Mutations in an antibody Fv against an Enterococcus phage head-tail adapter protein

The target, a phage head-tail adapter protein from Enterococcus: MRYDEKVEFRIEKKEYDSKQGKEITRVTEFKERRANVTDASQEVMQVAFGDWRKGTKVIRLLSQIPFNPTHVIYQNRKYKVAMKRQPSRKSAFVVEEVSS

The starting Fv, with VH and VL each numbered sequentially: VH: QVQLVQSGAEVKKPGASVKVSCKASGYTFTDFNIHWVRQAPGQGLEWMGTIFMNNGKPNYAQKFQGRVSMTRDTSTSTVYMELSSLRYEDTAVYYCARRGPPDPDDDSIPSRIRLAYWGQGTLVTVSS VL: QSVLTQPASVSGSPGQSITISCTGTSSGEVFIDAVSWYQQHPGKAPKLMIYEASKRPSGVSSRFSGSKSGNTASLTISGLQAEDEADYYCFSVDLKRFLVFGGGTKLTVL

Co-folded model of the target and the binder:
């Protein structure tokens, strides 16, 4: 298993910006890590989500992220964190691509 | 109200097959997957597999691959679990189960896998 | 053996609080964030008590609460009552095994 993919973990919050008079997205924390990134298996997604969703990834790290990320940027695509696990000093994330 | 009503207890010999039914009512049958879970006497719960109601395709736990078949009949709102080549250790209560109602604000994986509705269970006894 | 580890038994006296743990093993890829907890009385189907590690369905007593830390989910029962004597199971998703139950915990009320 190789841990050589570049992944950025973020906390994104939606906030009202009175200067623009609209809701904006603000990044309040971010951290880049090297990770293993794979596609989630269709069988796991069907059991867990009730249908298969293209673009779901499993991201595995040899370290933990020092905050609770809401989003991930990988290969210039944005993903929402669906669930995470942090066994010992490692972590894994199941992430779903955000449609724009 | 959601109900899952299962077929009655069965006694089978080793090597036979058993087919347990689970009739659903009180909701749109094709909107929710059905899980099968068994429990041997004095033992814990064991997930056997899930049938997806939108397309009728099952996913089985590896332990049961090749021996289990999960099917549905949409005209009767009934799910079936068939276990073949029965062994003494297949003696168990077999349950069907469904997830809880959708949360309009939270349809994440953790929300979807909860098993809120259960059938009454079907005892299958394997003896010679 | 399950990839979710629970103690085989726990006990407590009426009025006390007890905690049942559910820990993902190193051989599994279980997501504690998704844990749900089930109560089972003898001869009965399981009843959902907690889901998403800490959410309580309507109709479940507030004496039941769930939490998580690291790779361990916990079910806490406060104000222990005789009717709480039952078997308790945790349940979640594993990337290899799909859905898994913990081995179960027998709660005895003394």
């Amino acid at each position: 298993m190789r841990y050589d993919e570049k992944v950025e973990f973020r906390i994104e919050k939606k906030e009202y910006d009175s200067k623009q008079g609209k809701e904006i997205t603000r990044v309040t924390e971010f951290k880049e890590r090297r990770a293993n990134v794979t596609d989630a298996s269709q069988e796991v997604m069907q059991v867990a989500f009730g249908d298969w969703r293209k673009g779901t990834k499993v991201i595995r790290l040899l370290s933990q992220i020092p905050f609770n990320p809401t989003h991930v940027i990988y290969q210039n695509r944005k993903y929402k964190v669906a669930m995470k696990r942090q066994p010992s000093r490692k972590s894994a994330f199941v992430v779903e691509e955000v449609s724009s | 109200q959601v109900q899952l009503v299962q077929s009655g207890a069965e006694v089978k010999k080793p090597g036979a097959s058993v087919k347990v039914s689970c009739k659903a009512s009180g909701y749109t049958f094709t909107d929710f997957n059905i899980h099968w879970v068994r429990q041997a006497p004095g033992q814990g719960l064991e997930w056997m597999g899930t049938i997806f109601m939108n397309n009728g395709k099952p996913n089985y736990a590896q332990k049961f691959q090749g021996r289990v078949s999960m099917t549905r009949d949409t005209s009767t709102s009934t799910v079936y679990m068939e276990l073949s080549s029965l062994r003494y250790e297949d003696t168990a209560v077999y349950y069907c189960a469904r997830r809880g109602p959708p949360d309009p604000d939270d349809d994440s994986i953790p929300s979807r896998i909860r098993l809120a509705y259960w059938g009454q269970g079907t005892l299958v006894t394997v003896s010679s | 053996q399950s990839v979710l580890t629970q103690p085989a038994s726990v006990s407590g006296s009426p009025g006390q609080s007890i905690t049942i743990s559910c820990t993902g093993t190193s051989s599994g890829e279980v997501f504690i964030d998704a844990v749900s907890w089930y109560q089972q009385h003898p001869g009965k189907a399981p009843k959902l008590m907690i889901y998403e590690a800490s959410k309580r369905p309507s109709g479940v007593s507030s004496r039941f609460s769930g939490s998580k830390s690291g790779n361990t989910a916990s079910l806490t029962i406060s104000g222990l009552q005789a009717e709480d004597e039952a078997d308790y199971y945790c349940f979640s998703v594993d990337l290899k095994r799909f859905l898994v139950f913990g081995g179960g915990t027998k709660l005895t009320v003394l």

All structures and outcomes here were computed rather than measured, by predicting each complex and scoring its interface.

1. VH T50Y and VL L99G, made on the starting template, came out far behind in the prediction. VH T50 in CDR-H2 had only grazed target V47, while VL L99 in CDR-L3 had rested against it. The variant could not be placed reliably on the target, so its contacts were unknown. Tyrosine may have crowded this helical valine, or glycine may have removed its hydrophobic support. The template was unchanged.

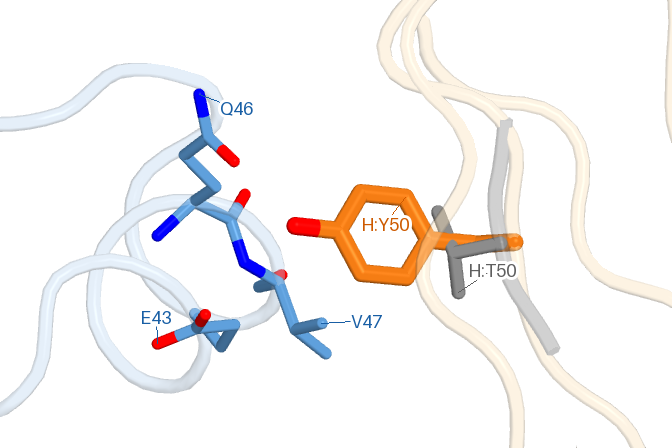
VH T50Y overlaid on the template's pose near target E43, Q46 and V47, with the old side chain gray, the new one orange and target residues blue. The close-ups each come from a single predicted structure, whose polar contacts are dashed; the discussion ignores those that don't recur across predictions.

2. VH F52L with VH I113F was much more likely to bind, by the model. VH L52 kept the phenylalanine's contacts with target Q46 and V47. In CDR-H3, VH F113 touched target A48 and F49, where isoleucine had reached only A48. VH I109 gained target M45 and VL F31 gained target F93, although VH N59 lost its hydrogen bond to the target E43 backbone. Fuller hydrophobic coverage of the helix may explain the gain, but neither mutation was tested alone. This variant became the template.

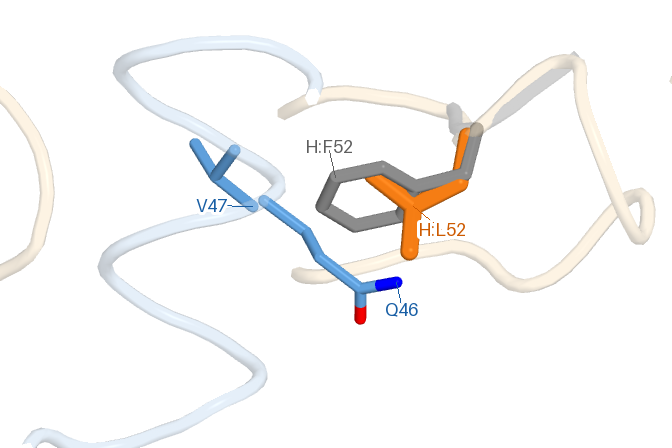
VH F52L beside target Q46 and V47, with the old binder overlaid on the new pose.

3. VH F113L with VL I32P was superior by the score. VH L113 still met target A48 and F49, so those contacts did not require a ring. In CDR-L1, VL I32 had made no consistent contact, whereas proline lay against target R85. VL F31 lost target F93. The added contact, a stiffer loop or an easier fit for leucine could each have helped. Both mutations were carried into the template.

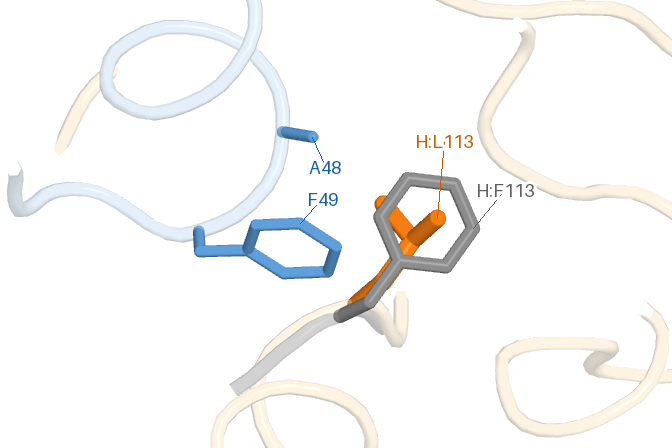
VH F113L beside target A48 and F49.

4. VH L52F and VL L95K made the Fv much less likely to bind, by the model. VH L52 had touched target Q46 and V47, and VL L95 had touched target V58 on a strand. No dependable pose emerged to compare with these. Because the starting design had docked with VH F52, suspicion fell more on the lysine, which put a charge at a hydrophobic contact, but this remained an inference. Neither mutation was kept.

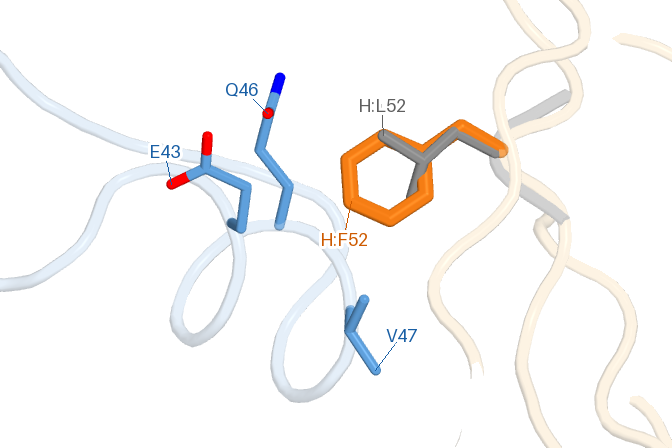
VH L52F overlaid on the template's pose near target E43, Q46 and V47.

5. The variant carrying VH N59W and VL L95V came out behind in the prediction. VH W59 kept the asparagine's contact with target V47 and added E43, but the salt bridge from VH K57 to target E43 disappeared. The shorter VL V95 lost target V58 and only brushed S41, V44 and R60, while VL V93 lost target M83. These losses apparently outweighed the gains, which included a hydrogen bond from VL N71 to target R85. The template stood.

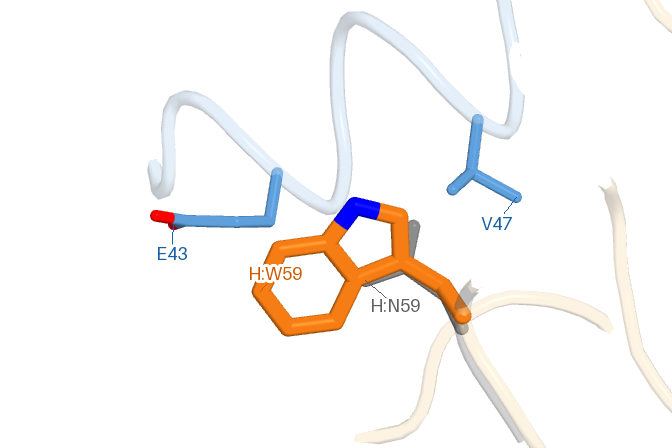
VH N59W beside target E43 and V47.

6. VH L52K with VH L113I was far inferior by the score. VH K52 formed a hydrogen bond to target Q46 but gave up V47, and VH K57 lost its salt bridge. VH I113 reached target A48 and F49 as leucine had, which suggested that the lysine was the costlier change. A new salt bridge between VH D107 and target R53 did not rescue the variant, and it was dropped.

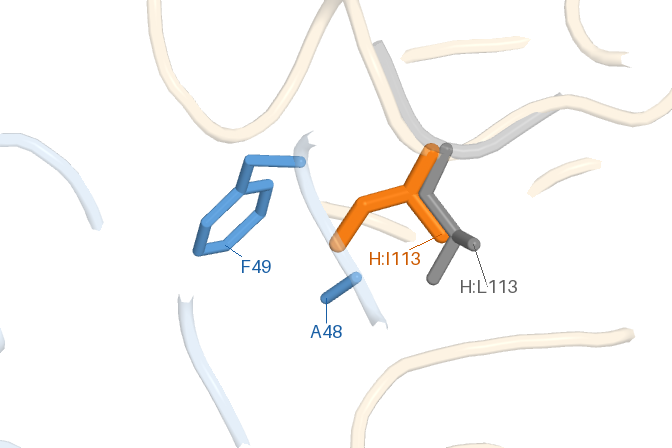
VH L113I beside target A48 and F49.

7. With VH R112F and VL F31W, the Fv was less likely to bind, by the model. VH F112 stayed against target F49 and escaped the arginine's like-charge approach to R53, but forfeited its salt bridge to D51. VL W31 kept target M83, K84, R85, A92 and V94 and added V58 and F93, while VL V93 lost target M83. The missing salt bridge or the bulk of tryptophan may have offset the wider contact. The template was retained.

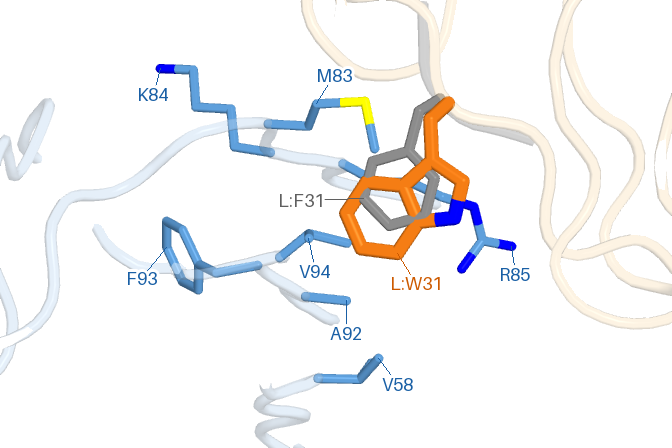
VL F31W among target V58, M83, K84, R85, A92, F93 and V94.

8. VH L52N with VL V30D fell far behind in the prediction. VH L52 had covered target Q46 and V47, and the VL V30 backbone had hydrogen-bonded to target R85. The variant's placement was too uncertain for contacts to explain the result. Both mutations replaced hydrophobic side chains with polar ones, which are generally costlier to bury. Neither was carried forward.

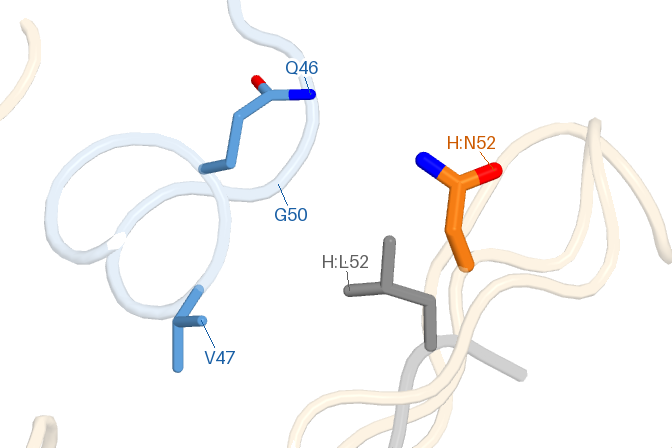
VH L52N near target Q46, V47 and G50.

9. The pair VH N33D and VL E29G was inferior by the score. In CDR-H1, VH N33 had hydrogen-bonded to the target Q46 backbone; aspartate, which lacks the amide donor, only skimmed Q46 and G50. VL G29 lost the glutamate's salt bridge to target R60 and scarcely met R85. Either lost polar interaction could account for the decline, despite a new backbone hydrogen bond from VH D107 to target R53. The template did not change.

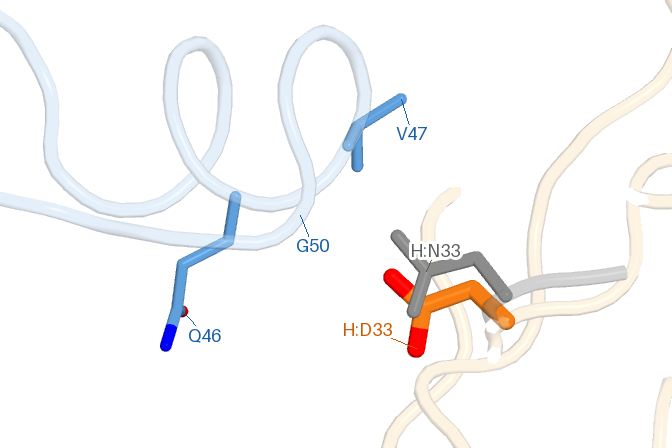
VH N33D near target Q46, V47 and G50.

10. VH L52N combined with VL V93L was much less likely to bind, by the model. VH N52 lost target V47 and made only glancing contact with Q46, G50 and D51. VL L93 kept target M83 but traded A48 and F49 for V44. The VH N33 hydrogen bond, the VH K57 salt bridge and the contact of VH T50 with target V47 also vanished, suggesting a looser hold on the helix. The variant was set aside.

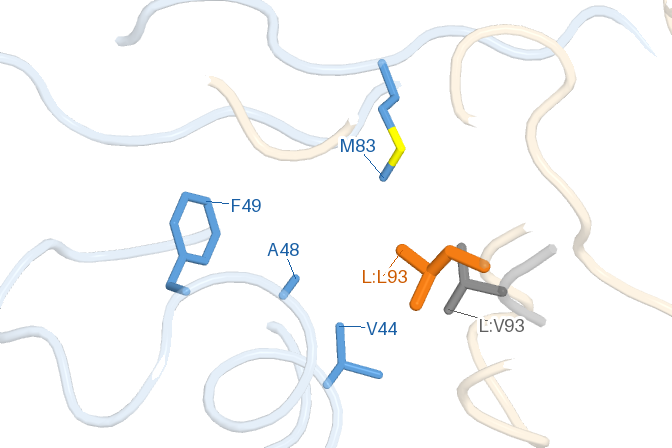
VL V93L among target V44, A48, F49 and M83.

11. VL F31W together with VL V93L came out behind in the prediction. VL W31 again added target V58 and F93 to the phenylalanine's contacts. VL L93 touched target V44 and F49, losing A48 and M83. Valine had spanned the target's helix and the strand at M83, and leucine may have fitted that junction poorly, although tryptophan could have shared the cost. Neither mutation entered the template.

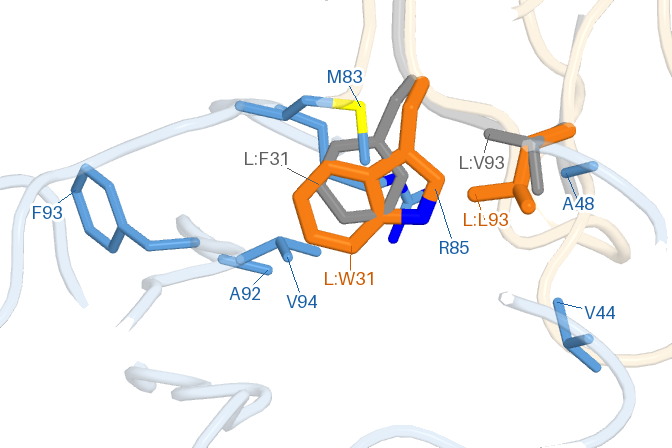
VL F31W and VL V93L with target V44, A48, M83, R85, A92, F93 and V94.

12. VL E29V with VL P32Q proved far inferior by the score. The mutations removed the carboxylate that had paired with target R60 and the proline that had leaned on target R85. The prediction offered no trustworthy arrangement of the complex, so lost charge pairing and a more flexible CDR-L1 were only possible explanations. The template was kept.

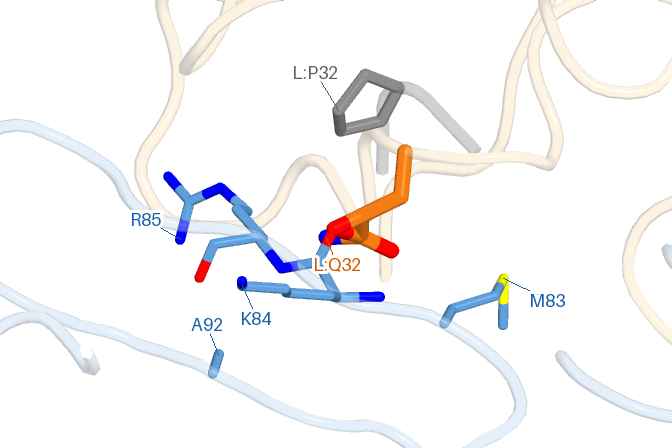
VL P32Q near target M83, K84, R85 and A92.

13. VL F98D and VL L99F left the Fv far behind in the prediction. VL F98 had lain across target E43, V44 and V47, which aspartate hardly reached, and its negative charge may have been unwelcome near E43. VL F99 preserved the leucine's contacts with target V47 and A48, making the aspartate the likelier cause. VH N33, T50 and K57 also lost their interactions with the helix. Both mutations were discarded.

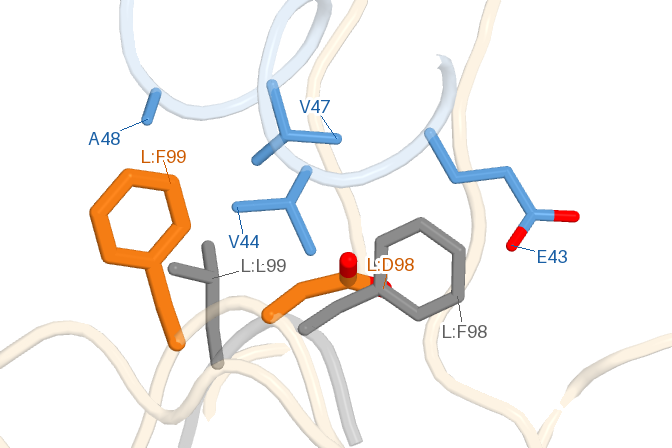
VL F98D and VL L99F beside target E43, V44, V47 and A48.

14. The variant with VL F31L and VL D33I was much less likely to bind, by the model. VL L31 retained target M83, R85 and V94 but no longer reached K84 or A92. VL I33 stayed on target M83, yet its side chain could not replace the aspartate's hydrogen bond to the K84 backbone. VH I109 also shifted from target M45, A82 and E96 to W52. Thinner coverage of the strands probably contributed, and the template stayed as it was.

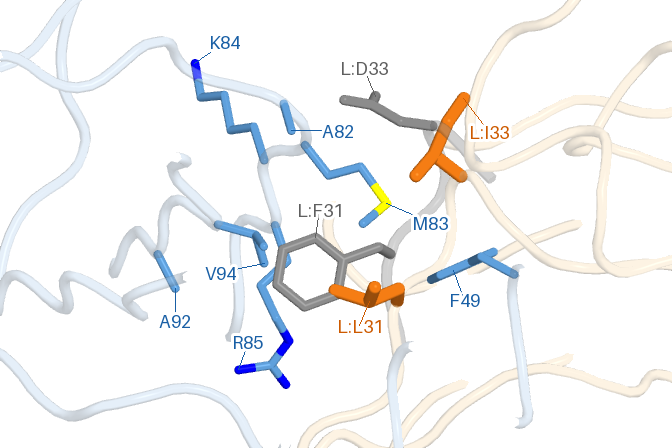
VL F31L and VL D33I with target F49, A82, M83, K84, R85, A92 and V94.

15. VH L113F with VL F98L was far inferior by the score. VH F113 kept target A48 and F49 and added M83, while VL L98 still touched target E43, V44 and V47, so the direct contacts did not explain the drop. Elsewhere, the VH N33 hydrogen bond, the VH K57 salt bridge and the contact of VH I109 with target M45 were lost, perhaps because the helix sat differently. The variant was not adopted.

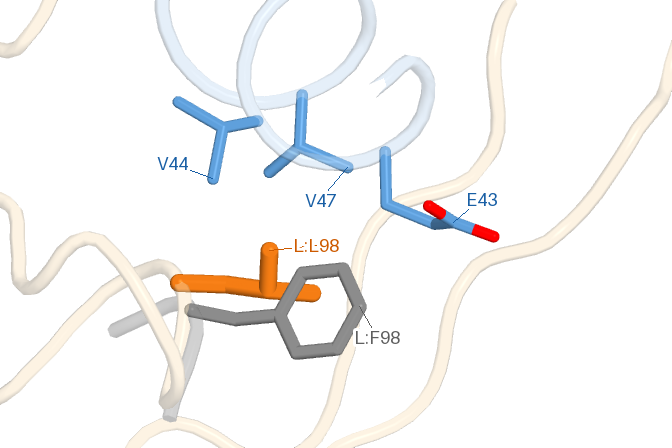
VL F98L beside target E43, V44 and V47.

The best design overall was variant 3, which differed from the start by VH F52L, VH I113L and VL I32P. It came out far ahead of the starting Fv in the prediction, and its interface was modelled with confidence.

Its sequence: VH: QVQLVQSGAEVKKPGASVKVSCKASGYTFTDFNIHWVRQAPGQGLEWMGTILMNNGKPNYAQKFQGRVSMTRDTSTSTVYMELSSLRYEDTAVYYCARRGPPDPDDDSIPSRLRLAYWGQGTLVTVSS VL: QSVLTQPASVSGSPGQSITISCTGTSSGEVFPDAVSWYQQHPGKAPKLMIYEASKRPSGVSSRFSGSKSGNTASLTISGLQAEDEADYYCFSVDLKRFLVFGGGTKLTVL

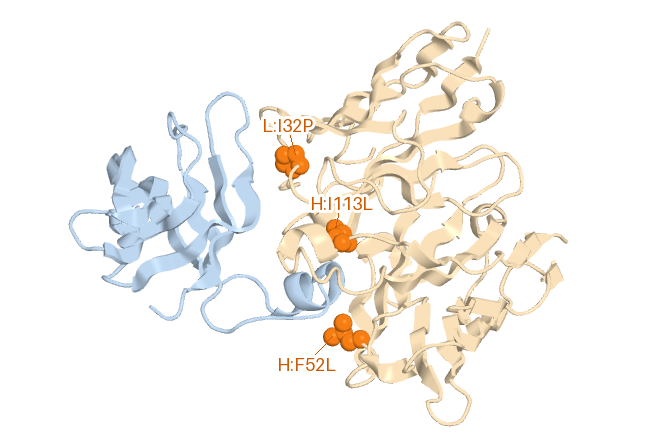
The whole final complex, with the target pale blue, the binder pale orange and the side chains that differ from the start as orange spheres.

Because mutations came in pairs, preferences at single positions remained inferences. The predictions favored a close hydrophobic fit around the target helix from E43 to F49: leucine at VH 52, VH 113 and VL 99, phenylalanine at VL 98, and VH I109 and the compact VL V93 linking the helix to the neighboring strand. On the target's strands, they favored VL F31 over M83 to R85, A92 and V94, with VL P32 against R85 and VL L95 against V58.

The favored polar contacts were salt bridges from VH K57, VH R112 and VL E29 to target E43, D51 and R60, respectively, and hydrogen bonds from VH N33 and VL D33 to the target backbone. The predictions argued against giving these up, against polar or charged side chains at VH 52, VL 95 and VL 98, and against enlarging VH 59, VL 31 or VL 93 merely to reach more of the target.